# Review of a minibinder against an abasic site processing protein

The starting design was a 64-residue minibinder that could not be placed reliably on its target, an abasic site processing protein from Gammaproteobacteria. All structures and binding changes described here were computed, and none was measured in the lab.

Target sequence: MCGRINIFSNDLNAKVSNSLGINFHSQQNLDLRPTQQVATLVMQNQEIDQQDASWGIQPAWSKKLLINAQAETVMNKKTFAYAFEQNRCLVPCSGWFEWRDEGGKRKQKYLFSHKEDVPLFMAGILYPSDDGMQLVTLTTSPTDECRPYHNRMPLLIVPSDILYWFHSEPKQLEHLLINNPSNIIKILAA

Starting design: MKLVNFKLFSKEEQKKMLKVIEENPDEDDSDLSNFVAKELGDDSAYYPMDKKNAIKTLKKKLKQ

Each edit was made in the binder, on the running best, which was initially the starting design.

1. F9Y added a hydroxyl to a loop phenylalanine that had no assignable target contacts. Predicted binding was essentially unchanged, and the edit was not kept. The binder's placement stayed uncertain, so no role could be given to the hydroxyl.

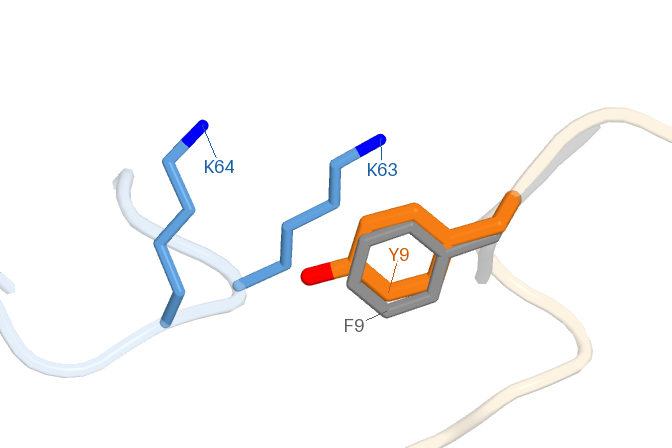
F9Y with target K63 and K64, showing the old side chain in gray, the new one in orange and target residues in blue. The close-ups each come from a single predicted structure, whose polar contacts are dashed; a bond that most other predictions lack is treated as absent in the text.

2. N34W replaced a small polar residue in helix 2, its partners unknown, with a bulky aromatic one. The design ranked about level with the start and was set aside. The added nonpolar surface did not settle the binder on the target.

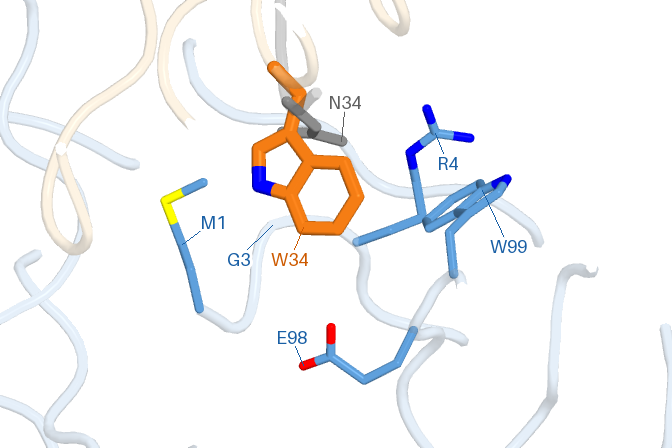
N34W with target M1, G3, R4, E98 and W99.

3. D31K reversed the charge of a helix 2 aspartate whose contacts were undefined. It came out behind in the prediction and was dropped. The target may prefer an acid here, although neither model was reliable enough to show why.

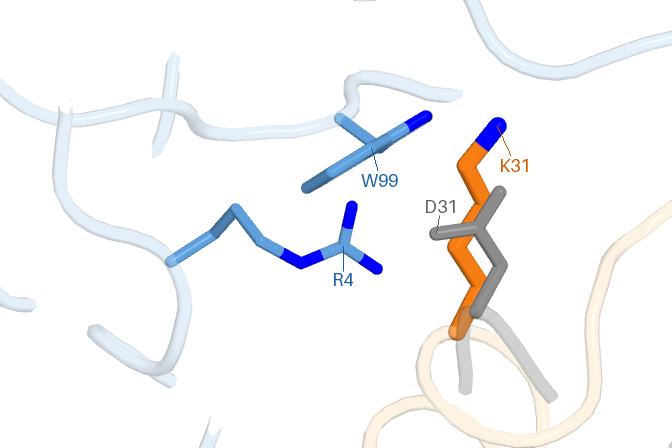
D31K beside target R4 and W99.

4. K38L exchanged a helix 2 lysine, with no established partner, for an uncharged, hydrophobic leucine. The predicted effect was neutral, and lysine stayed. How the two proteins met remained unresolved.

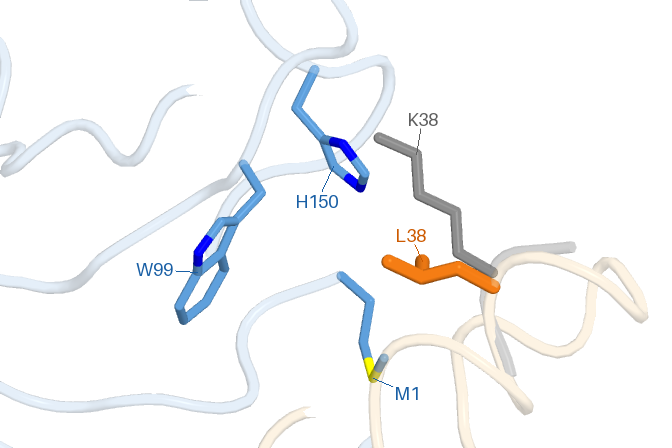
K38L with target M1, W99 and H150.

5. D43E lengthened an acidic loop residue that had no dependable contacts. The ranking hardly moved, so the start remained the running best. Extending the same charge by one carbon brought no defined interface.

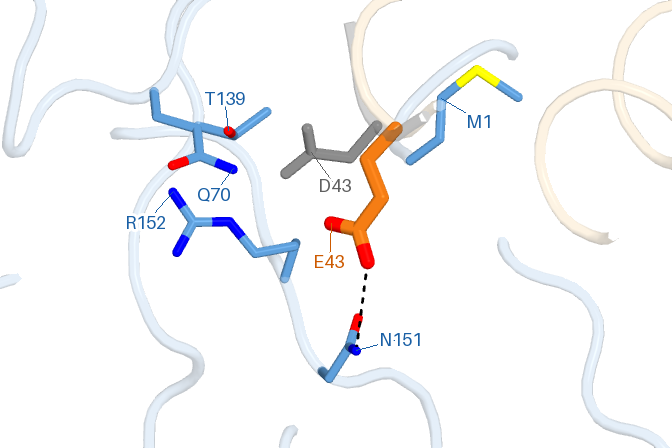
D43E among target M1, Q70, T139, N151 and R152.

6. S30E put a longer, negatively charged side chain in place of a helix 2 serine with unknown target neighbors. The edit was predicted to weaken binding and was discarded. Either size or charge could have been responsible, and there were no trustworthy contacts to distinguish them.

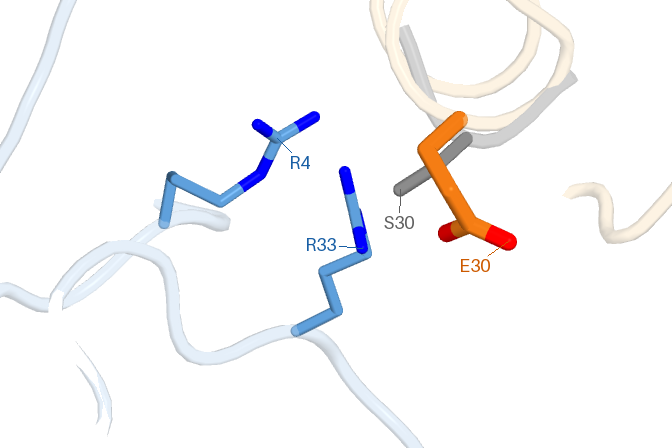
S30E near target R4 and R33.

7. L8F swapped a loop leucine, also without assignable contacts, for an aromatic ring. The design ranked much like the start and was not carried forward. The larger hydrophobic residue left the binder's position in doubt.

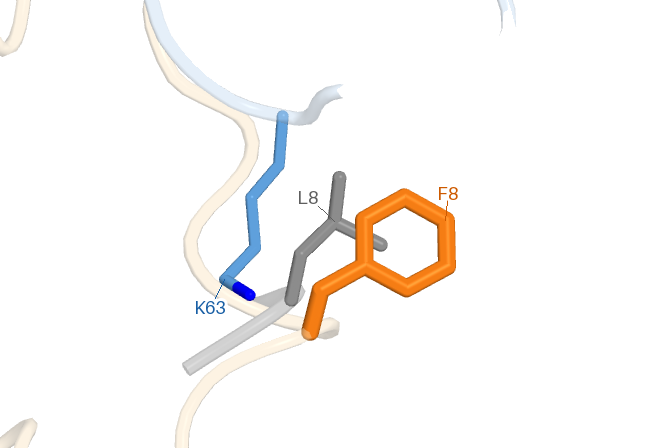
L8F beside target K63.

8. S44G removed the side chain of a loop serine that had no defined partner. Predicted binding was improved, and this became the running best. The binder now took a definite position, with the G44 backbone hydrogen bonded to the backbones of target I67 and N68. Glycine probably let the loop approach more closely, or adopt a shape unfavorable for serine, so that the main chains could pair.

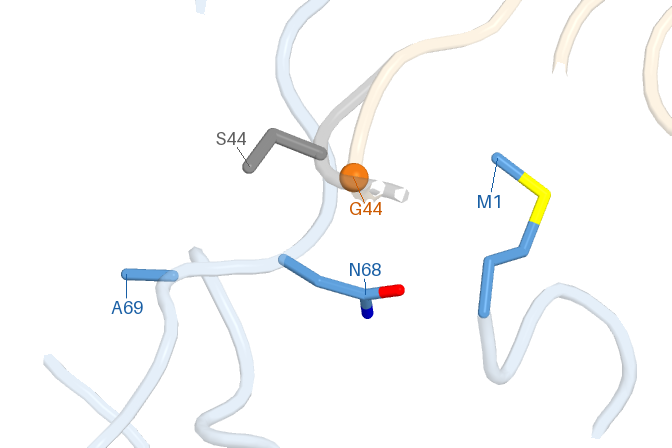
S44G with target M1, N68 and A69.

9. E27D shortened a loop glutamate that formed a salt bridge with target R106. The design ranked lower, and glutamate was retained. The binder could no longer be placed with confidence. Since the charge was preserved, side-chain geometry or loop shape may have mattered, but the cause was unclear.

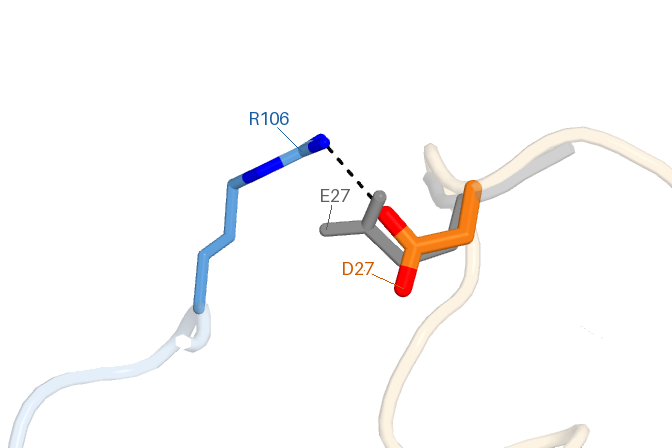
E27D beside target R106.

10. Y46F took the hydroxyl from a loop tyrosine that rested against target P34, L65 and I67 and shared a main-chain hydrogen bond with L65. The predicted effect was negative, so tyrosine stayed. The binder's placement became uncertain even though the ring remained. No specific bond had been assigned to the hydroxyl, leaving the loss unexplained.

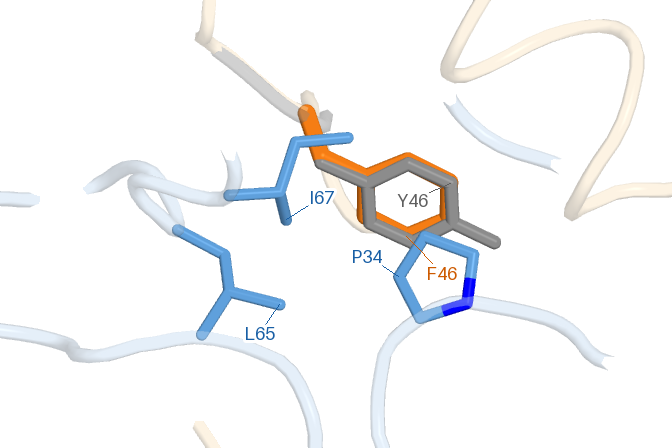
Y46F with target P34, L65 and I67.

11. M1E placed an acid at the binder's first position, where methionine lay against target T35. This design fell behind the running best in the prediction and was dropped. It had no well-defined interface, perhaps because a carboxylate was a poor substitute for methionine's flexible, nonpolar contact.

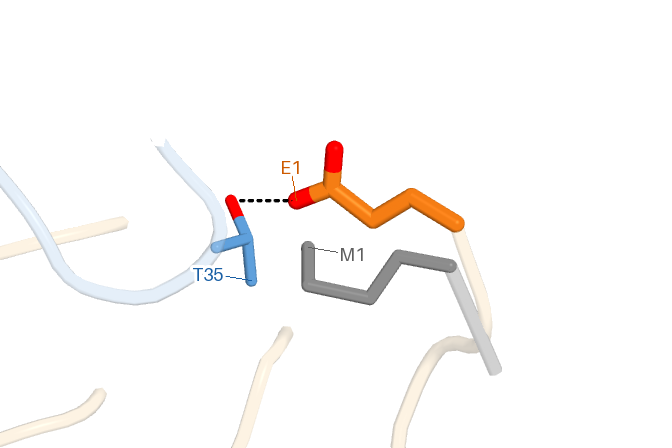
The binder's M1E edit beside target T35.

12. E27H replaced the glutamate salt-bridged to target R106 with histidine. The design ranked far higher and became the running best, carrying S44G+E27H. H27 lay against target R106 and K107 and hydrogen bonded to the K107 backbone, while the backbone of binder D26 gained a hydrogen bond to R106. The ring's combination of packing and hydrogen bonding probably suited this basic target loop better than a charge pair did.

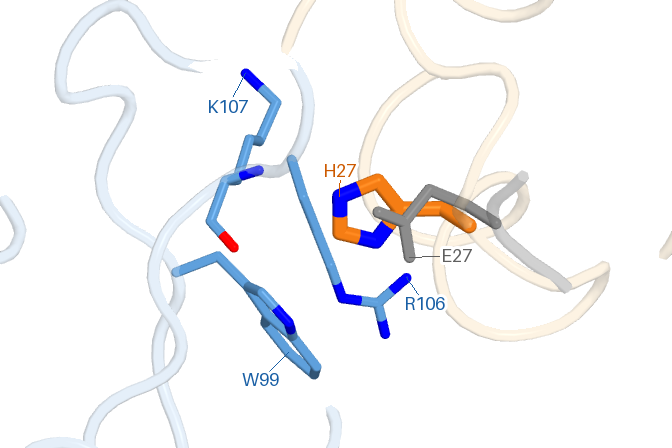
E27H with target W99, R106 and K107.

13. F9Y was tried again, now with the phenylalanine touching target K63. Predicted binding was about the same, and the edit was left out. Tyrosine kept the K63 contact, suggesting that either ring served. Elsewhere, binder N34 gained a hydrogen bond to the backbone of target G3, while binder Y47 lost its contact with target K64.

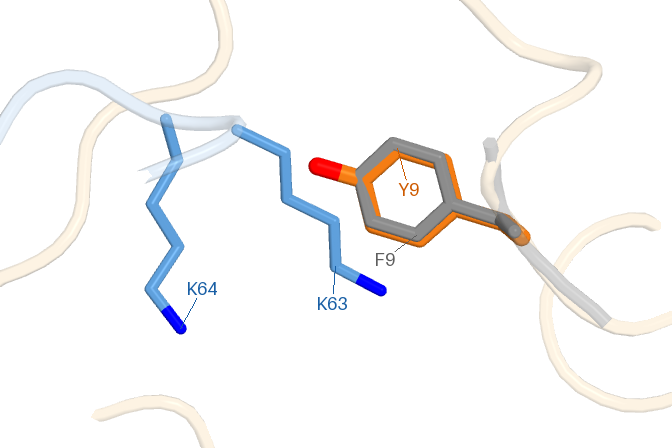
F9Y near target K63 and K64.

14. N34L substituted leucine for the helix 2 asparagine that touched target M1. The edit was predicted to strengthen binding and joined the running best. L34 nestled against target M1, G3 and W99, and binder A37 also reached target M1. A hydrophobic side chain likely matched this patch better than an amide. Tryptophan had made no difference here, but it was bulkier and was tested before the binder had a settled position.

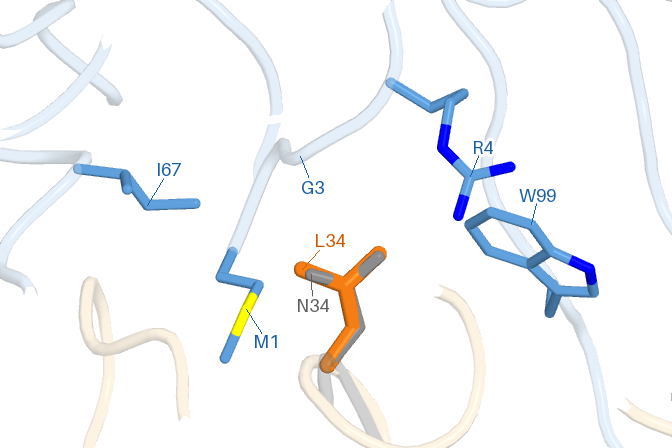
N34L among target M1, G3, R4, I67 and W99.

15. H27D returned an acid to the position where histidine contacted target R106 and K107 and bonded to the K107 backbone. Predicted binding was reduced, and histidine stayed. D27 made a salt bridge with R106, but the K107 interactions disappeared, as did the contact between binder A37 and target M1. Aspartate could therefore reach the arginine, yet charge pairing apparently did not replace what the ring supplied.

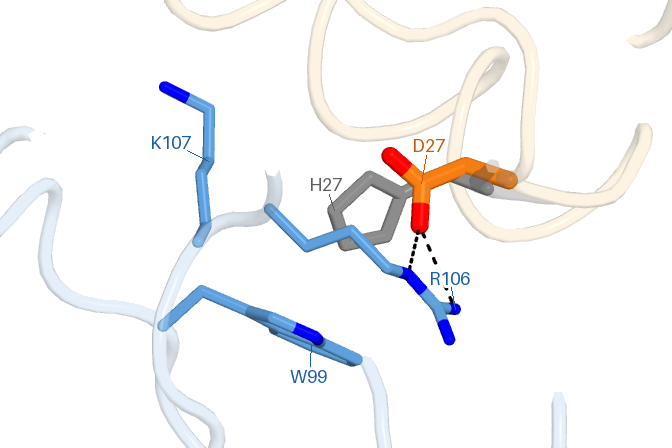
H27D with target W99, R106 and K107.

16. Y47F removed the hydroxyl from a loop tyrosine lying against target K64. The design ranked lower and was not kept. F47 still touched K64, binder S30 gained a hydrogen bond to target R33, and binder D42 packed against K64. Binder D43, however, lost its hydrogen bond to the backbone of target M1. That loss may have contributed, though the contacts showed no direct role for the hydroxyl.

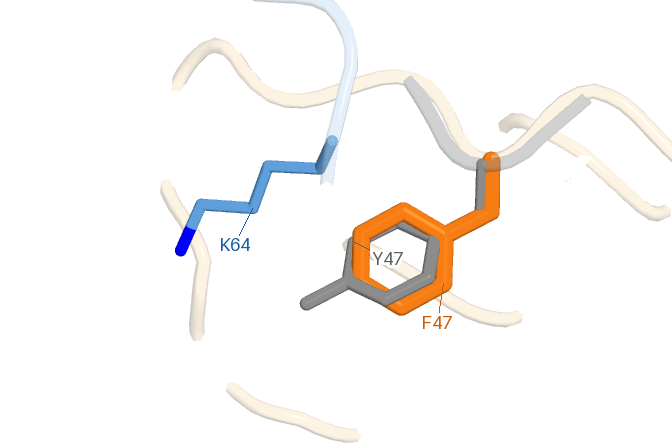
Y47F beside target K64.

The best design overall was design 14, carrying S44G+E27H+N34L. It ranked far above the start and had a confidently predicted interface.

Final design: MKLVNFKLFSKEEQKKMLKVIEENPDHDDSDLSLFVAKELGDDGAYYPMDKKNAIKTLKKKLKQ

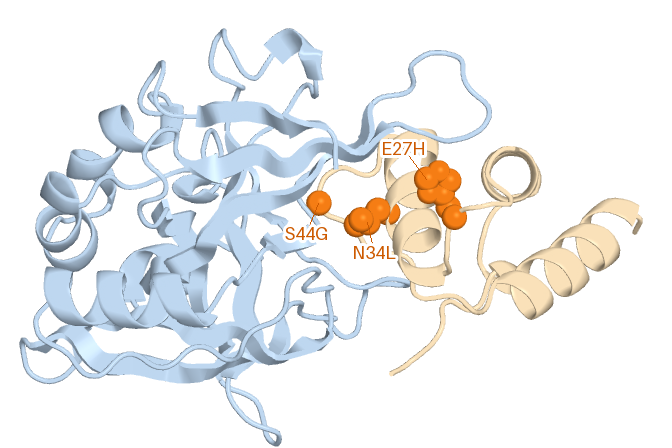
The final complex, with the target in pale blue, the binder in pale orange and side chains that differ from the start as orange spheres.

The predictions favored three features in a binder for this target. The first was glycine at position 44, in a loop that paired its backbone with target I67 and N68 and, through Y46, with L65. The second was histidine at 27, packing and hydrogen bonding at target R106 and K107. The third was a medium-sized hydrophobic residue, leucine, at 34, covering target M1, G3 and W99.

Around these, the predictions favored keeping the binder's acidic D31, salt-bridged to target R4 in the final model, and its small polar S30, hydrogen bonded to the same arginine. They also favored methionine at binder position 1 and tyrosines at 46 and 47, while position 9 accepted phenylalanine or tyrosine. Binder D28 and D42 formed salt bridges with target R33 and K64, respectively, but were never varied.

The changes to avoid, on these predictions, were lysine at 31, glutamate at 1 or 30, phenylalanine at 46 or 47, and either acid in place of H27. Although the site was rich in arginine and lysine, negative charge suited it only at particular positions.